# Tuning a helical minibinder against RsfS

Our target is the ribosomal silencing factor RsfS from Sulfobacillus sp. hq2: MISREKFHIVREECVIPESSREWAALAAHVAEEKKGEHVVVLDMREVTLVADYFVIVSGHTTIQVAALAEHIEDAMKAAGVSLLHKVGGDKSHWILLDYGAVVVHIFTEEERRYYDLERLWGDADIVTFS

We start from this 91-residue minibinder: QARAREAYRRLLLALAELMPLARQADPRTFRRMERKMNEIMIRFMQLLEAAGGDEEAFEEAIEAAKEAVEELKEELEEAIEEAEERRRRRR

Here is the predicted structure of the unmutated complex.
């Protein structure tokens, strides 16, 4: 039995994730744990120069969008991954968290459908984590 | 690759600096500005992809993003000024 779905987050003395994929996995896991909807990870490495992965999640309201952002920020900080830039905040229908190699997009469902980033970068592979 | 990520980070910083000003606008204007910021970011990423390592196309993408941010800032400042003028005329 090898289905150990748990992420192996390196949190000991050396909390430096070895890859941007591990950063994306952490953000996606937290988004799902905190009841974010339609959590998707896109492999952007062959699609764009600006990031390795996009993590996309929906909230029902701007309040949930802000809460999801806060939970992801807390978890990434605890893992030693620094936030470089944040766009949006309270009352935003879209919050972006830039971790460099990983960019997290948090939308209200309506705003997400408006931009449809998954279709926009349809050449990107969808990454799934159990 | 490092240059594209640096240009992208500078764009994000410029947008983040506009966010406090956008929050001073009425809710409808704020949502419109929020959408324009997202569109600028998306368009910039598309132009970087299309440049494919072409230096001139890369610089054109940067200039287009800078111009779009400046236009957005001007539009936002005008919207706020108009709201203040309306307030002053109301007696």
């Amino acid at each position: 039995m090898i289905s150990r779905e748990k992420f192996h987050i390196v949190r000991e003395e050396c909390v430096i994730p070895e890859s941007s994929r591990e950063w994306a996995a952490l953000a996606a896991h937290v988004a799902e744990e905190k009841k974010g909807e339609h959590v998707v990870v896109l492999d952007m490495r062959e699609v764009t120069l600006v990031a390795d992965y996009f993590v996309i999640v929906s909230g029902h309201t701007t309040i949930q969008v802000a809460a999801l952002a806060e939970h992801i920020e807390d978890a990434m900080k605890a893992a030693g991954v620094s936030l470089l830039h944040k766009v949006g905040g309270d009352k935003s229908h879209w919050i972006l968290l830039d971790y460099g190699a990983v960019v997290v997009h948090i939308f209200t469902e309506e705003e997400r459908r408006y931009y449809d980033l998954e279709r926009l970068w349809g050449d990107a592979d969808i990454v799934t984590f159990s | 690759q490092a240059r594209a990520r640096e240009a992208y980070r500078r764009l994000l910083l410029a947008l983040a600096e506009l966010m406090p000003l956008a929050r001073q606008a009425d809710p409808r204007t704020f949502r419109r500005m929020e959408r324009k910021m997202n569109e600028i970011m998306i368009r910039f990423m598309q132009l970087l992809e299309a440049a494919g390592g072409d230096e001139e196309a890369f610089e054109e993408a940067i200039e287009a993003a800078k111009e779009a941010v400046e236009e957005l800032k001007e539009e936002l400042e005008e919207a706020i000024e108009e709201a203040e003028e309306r307030r002053r005329r109301r007696r």

Let's look at the site. The target offers a sheet surface carrying H85, W94, L96, D98 and H105. Around it lie a loop containing L49 and V50, a second loop with S92 and H93, and a helical region running from E110 to W121. The binder's first helix reaches from the V50 loop across H85, while its second runs from H93 past W94 and Y115 toward W121.

All structures and binding effects here are computed by a model, not measured. We compare each variant with the template, meaning the best design so far.

## L13Y

We begin on the binder's first helix, where L13 packs against the target's H85, and replace it with tyrosine. This variant scores below the template. The model cannot place it with confidence, so we have no new contacts to read, but the larger ring may be hard to fit beside H85.

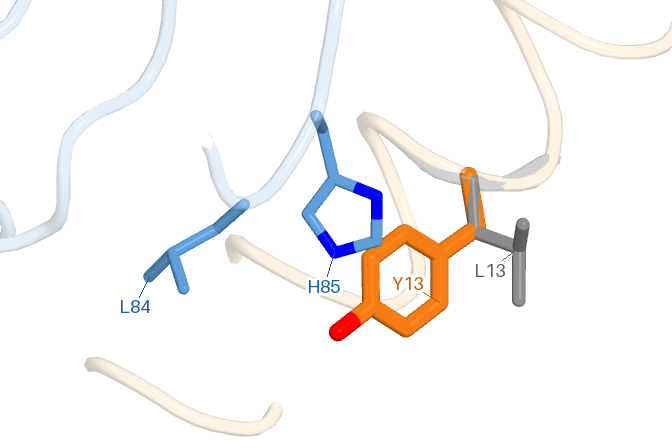
L13Y laid onto the template's pose near target L84 and H85, with the old side chain gray, the new one orange and target residues blue. Each close-up shows one of several predicted models, with close polar atoms joined by dashes; only those that persist from model to model count as bonds in the text.

## L13G

Now take the same leucine, resting on H85, and remove its side chain altogether. Predicted binding is much stronger, and L13G becomes the template.

G13 only grazes H85, but the backbone of binder R9 gains a hydrogen bond to that histidine. On the other helix, binder R35 loses its packing against E111. Taken with the tyrosine result, this suggests that bulk at position 13 keeps the helix from settling against the sheet. A residue can touch the target and still be in the way.

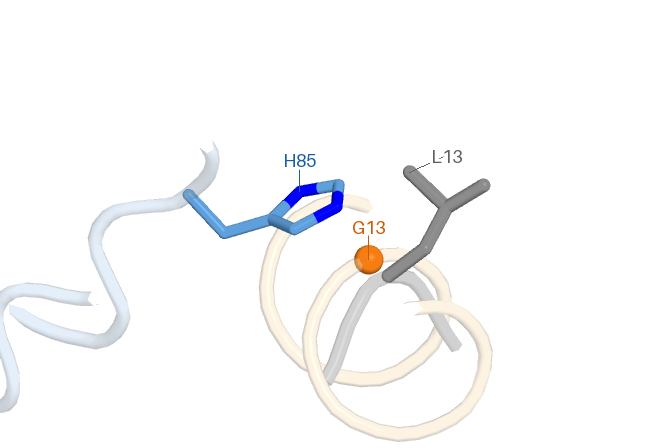
L13G beside target H85.

## R9E

One turn back, binder R9 lies against the target's L84 and H85 and makes that backbone hydrogen bond. Glutamate reverses its charge. The variant scores about level with the template, so we keep arginine.

E9 retains the packing and backbone bond with H85, but sits near the like charge of target D98. Meanwhile binder R5 trades its salt bridge with D52 for one with D98 and shifts its hydrogen bonding from the backbone of L49 to those of V50 and G100. That rearrangement may offset the repulsion.

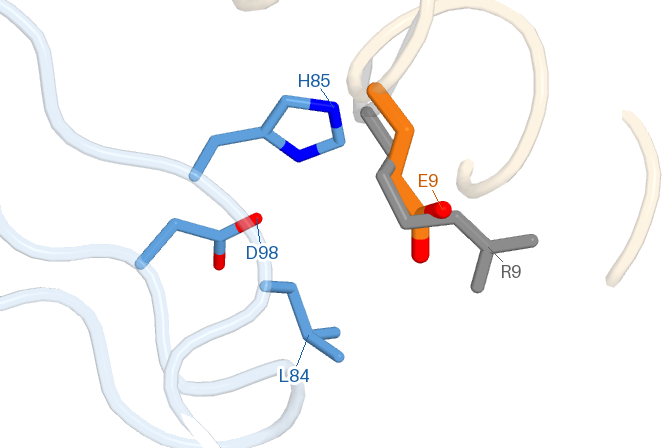
R9E with target L84, H85 and D98.

## E34T

On the second helix, binder E34 packs against the target's S92 and H93, and hydrogen-bonds to the H93 side chain and the backbones of H93 and W94. Changing it to threonine is predicted to impair binding severely.

No reliable pose emerges. Threonine is polar, but it is short and uncharged, and probably cannot reach the partners that the carboxylate holds together.

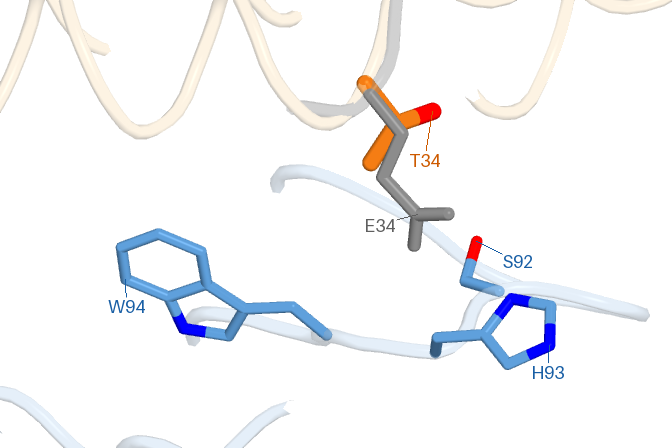
E34T laid onto the template's pose, with target S92, H93 and W94.

## R9W

Back at R9, with its contacts to L84 and H85, we try tryptophan. The result scores far below the template.

W9 still touches both residues and keeps the backbone bond, and binder M37 gains a contact with W94. However, binder R5 loses its hydrogen bond to the L49 backbone and its packing on A51. The rigid ring may disturb how this end of the helix sits, though these changes hardly explain so large a drop: R5 loses the same contacts in R9E.

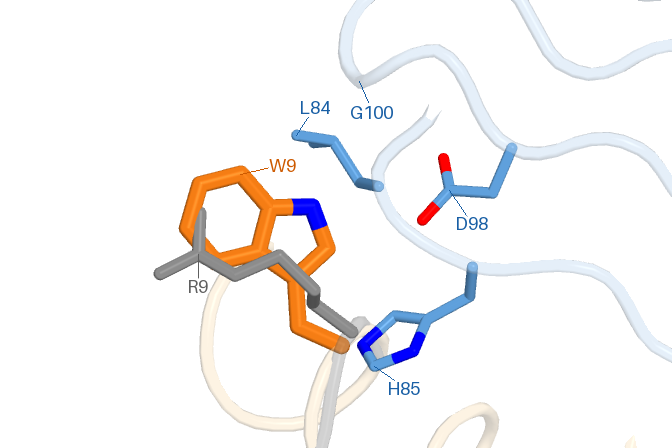
R9W with target L84, H85, D98 and G100.

## R9Y

Tyrosine puts a smaller aromatic ring in place of the arginine beside L84 and H85. Predicted binding is much weaker than the template's, and the complex has no trustworthy pose. With both rings faring poorly, we might infer that this edge of the sheet accommodates aromatics badly.

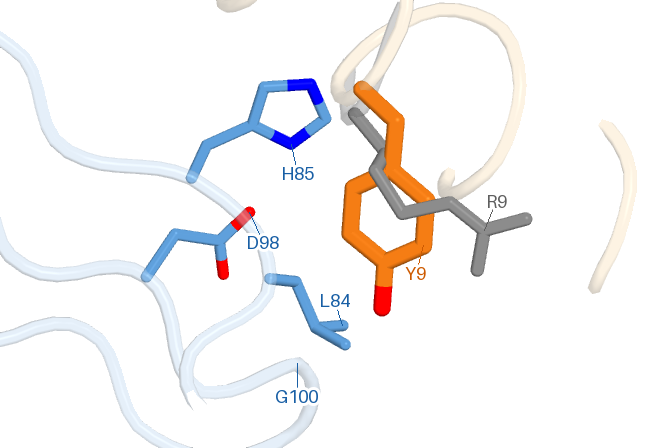
R9Y with target L84, H85, D98 and G100.

## E34L

Next, leucine replaces the glutamate that hydrogen-bonds to the target's H93 and W94. This mutation is predicted to impair binding greatly, and the model is unsure where the binder goes.

Leucine offers packing surface, but its side chain cannot accept a hydrogen bond. Together with threonine, it points to a need for both reach and an acceptor at position 34.

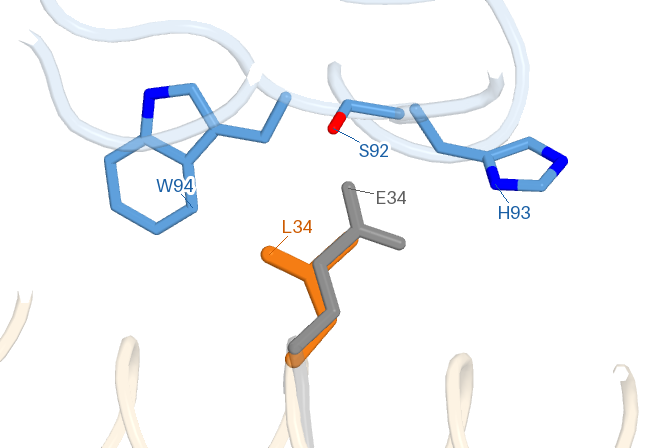
E34L laid onto the template's pose, with target S92, H93 and W94.

## Y8D

Binder Y8, on the first helix, rests against the target's V50. With aspartate here, the variant falls far below the template in score.

D8 still touches V50, while across the interface binder E34 loses its bond to the H93 side chain. The likely cost is replacing a broad ring with a small charged group next to a hydrophobic residue, where it gives up water and gets little in return.

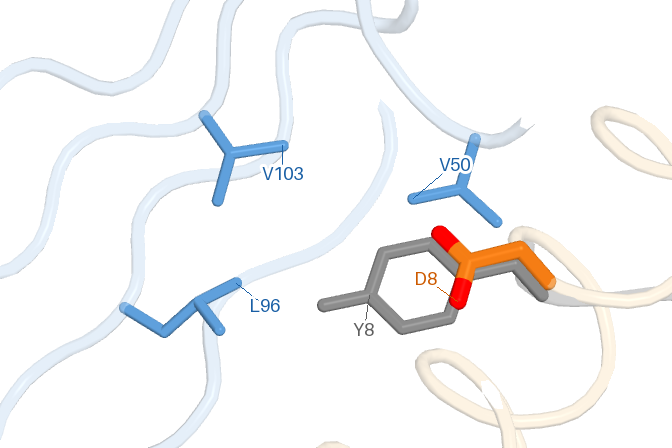
Y8D with target V50, L96 and V103.

## Y8F

Phenylalanine removes only the hydroxyl from that tyrosine on V50. This is predicted to improve binding, so we carry Y8F forward alongside L13G.

F8 keeps the V50 contact, and binder M41 regains packing against the target's H105. The tyrosine hydroxyl has no hydrogen bond to the target in the model, so removing it plausibly spares an unpaired polar group while preserving the ring.

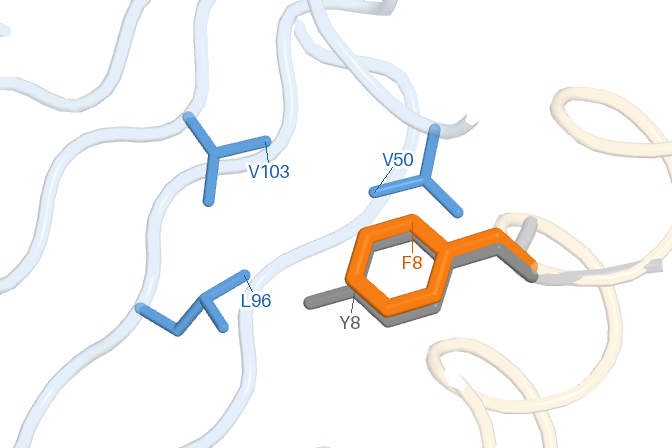
Y8F with target V50, L96 and V103.

## R9K

In the current template, binder R9 touches L84 and keeps its backbone bond to H85. We substitute lysine, preserving the positive charge. Predicted binding is far weaker, with no dependable pose.

Notice that glutamate is tolerated on the previous template, while this seemingly conservative mutation costs a great deal. Neither charge nor bulk alone accounts for position 9, and the contacts leave the puzzle open.

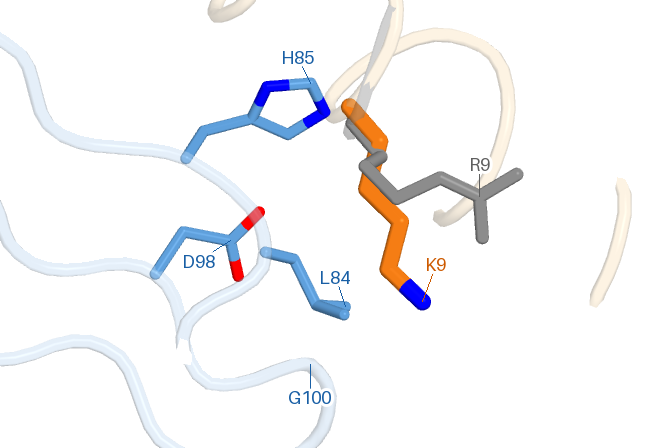
R9K with target L84, H85, D98 and G100.

## F8H

Histidine replaces the binder's F8, the ring lying on V50. The variant scores far below the template.

H8 still meets V50. Elsewhere, binder L15 loses contact with V87 and binder E49 picks up V47. Histidine is flat and aromatic, but smaller and more polar than phenylalanine, which probably makes it a poor match for this hydrophobic patch.

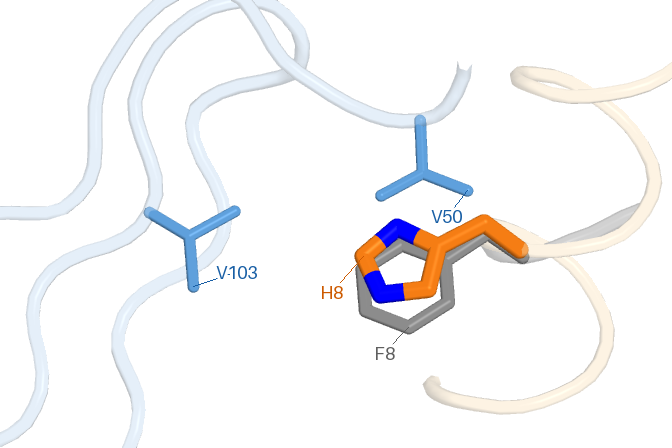
F8H with target V50 and V103.

## R35G

Binder R35 faces the target's helical region, forming a salt bridge with E111, packing against E111 and Y115, and hydrogen-bonding to Y115 through its backbone. Glycine here is predicted to impair binding, and R35 stays.

G35 makes only a glancing contact with Y115. The lost charge pair and packing are the likely cause, and glycine may also loosen the helix. Compare position 13: the same substitution has the opposite effect here, where the side chain has a charged partner.

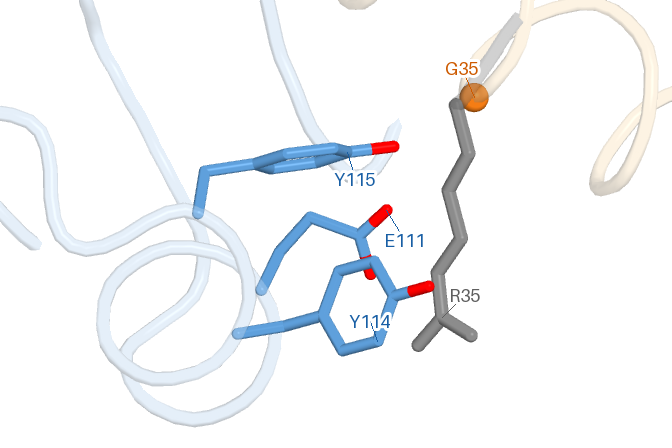
R35G with target E111, Y114 and Y115.

## L12Q

Binder L12 sits over the sheet, against H85, V87, L96 and D98. When it becomes glutamine, predicted binding is much weaker.

Q12 keeps those neighbors and even adds a hydrogen bond to D98, while binder R31 and I42 gain contacts with H93 and W94, respectively. But along the first helix, R5 loses its bond to the L49 backbone, R9 its bond to H85, and L15 its contact with V87. Apparently the new hydrogen bond does not repay putting an amide against valine and leucine.

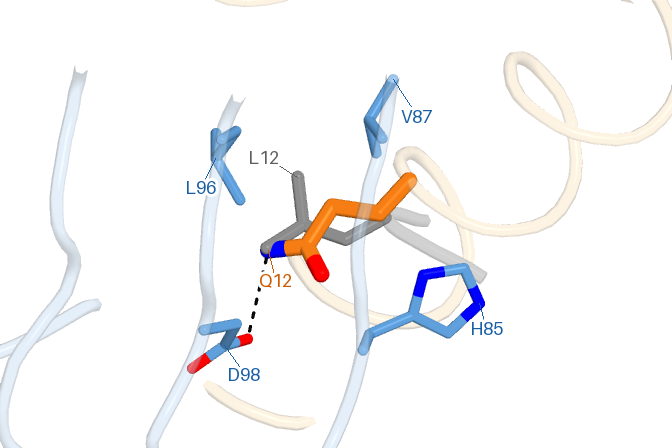
L12Q with target H85, V87, L96 and D98.

## F8I

Isoleucine swaps the F8 ring on V50 for a branched hydrophobic side chain. This variant scores far below the template, and its placement is uncertain.

So hydrophobicity alone seems insufficient. Across the residues tried at position 8, the best fit appears to be a ring that is both broad and nonpolar.

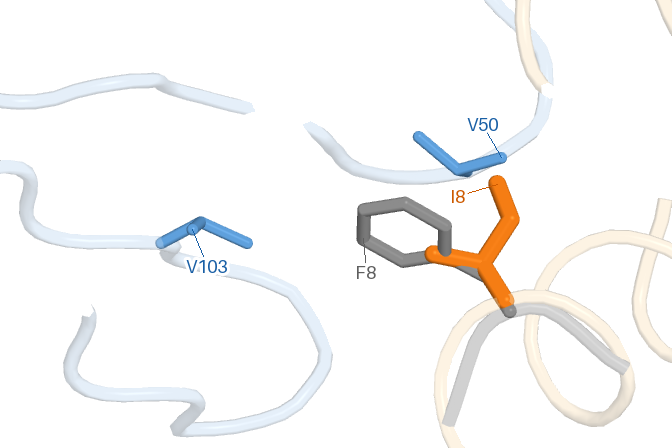
F8I laid onto the template's pose, with target V50 and V103.

## R9W with F8 in place

We revisit tryptophan in place of R9, beside L84 and H85, now on the template carrying Y8F. Predicted binding is again far weaker, and this time the model finds no convincing pose. Changing the neighboring residue does not rescue the mutation, which suggests the difficulty belongs to position 9 itself.

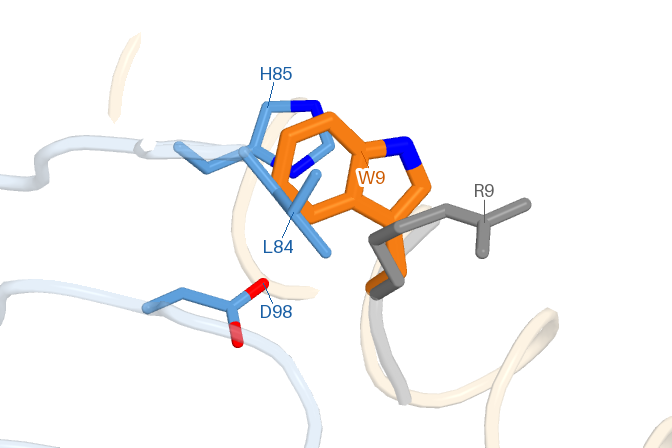
R9W laid onto the template's pose, with target L84, H85 and D98.

## E49D

Farther along the second helix, binder E49 only brushes the target's V47, T48 and W121. Aspartate shortens it by one carbon. Predicted binding is essentially unchanged, and we retain glutamate.

D49 packs against T48 and hydrogen-bonds to T48 and W121. At this edge of the interface, such bonds may do little more than replace bonds to water.

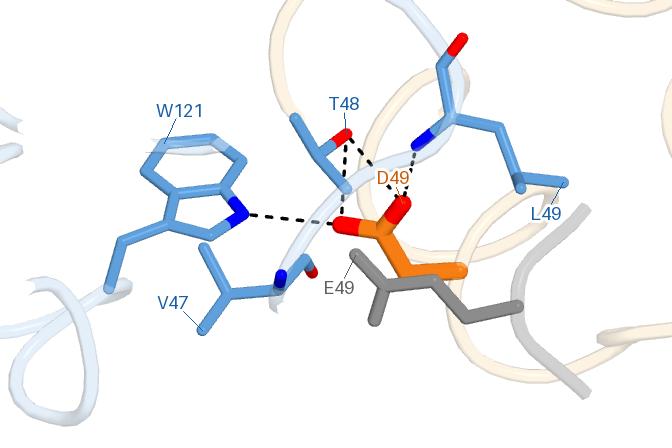
E49D with target V47, T48, L49 and W121.

## N38F

Binder N38 lies in the middle of the second helix, against the target's W94 and Y115. We replace it with phenylalanine. The variant scores far above the template and takes its place.

F38 keeps both neighbors and extends to F107, L120 and W121. Binder I42 gives up L117 and M45 gives up W121, while binder E49 gains packing on T48 and a hydrogen bond to the target's L49 backbone. The ring probably fills an aromatic, hydrophobic pocket that the small polar asparagine leaves partly empty.

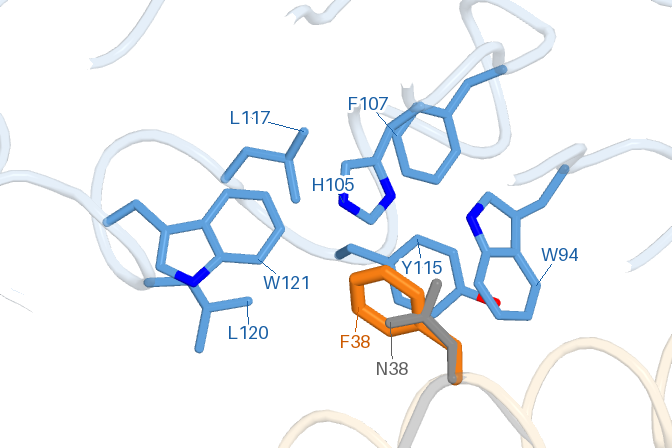
N38F with target W94, H105, F107, Y115, L117, L120 and W121.

## Y8F/L13G/N38F

The best design overall carries Y8F/L13G/N38F. It scores far above the starting design, and its interface is predicted with confidence.

Here is its sequence: QARAREAFRRLLGALAELMPLARQADPRTFRRMERKMFEIMIRFMQLLEAAGGDEEAFEEAIEAAKEAVEELKEELEEAIEEAEERRRRRR

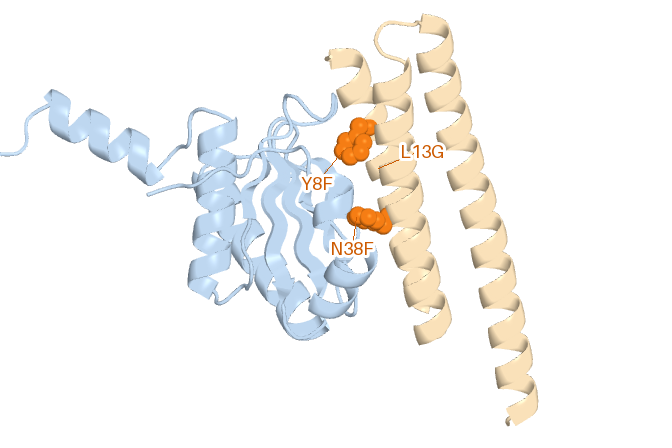
The whole final complex, with the target pale blue, the binder pale orange and the side chains changed from the start as orange spheres.

## What RsfS wants from a binder

The predictions favor a hydrophobic center: phenylalanine at binder position 38 among the target's W94, F107, Y115, L120 and W121, phenylalanine at 8 against V50, and leucine at 12 over H85 and L96. Binder M41, I42 and M45 extend this surface in the model, though no variant tests them.

Beside that center, they favor polar side chains with specific partners: binder E34 reaching H93 and the W94 backbone, and R35 pairing with E111. At position 13, next to H85, they favor leaving room, with glycine the best residue tried. Arginine or glutamate serves at 9, and either acidic residue at 49.

They disfavor bulk at 13, the polar or branched replacements tried at 8, glutamine at 12, loss of the side-chain interactions at 34 and 35, and tryptophan, tyrosine or lysine at 9. And as L12Q and E49D show, an extra hydrogen bond need not mean stronger predicted binding.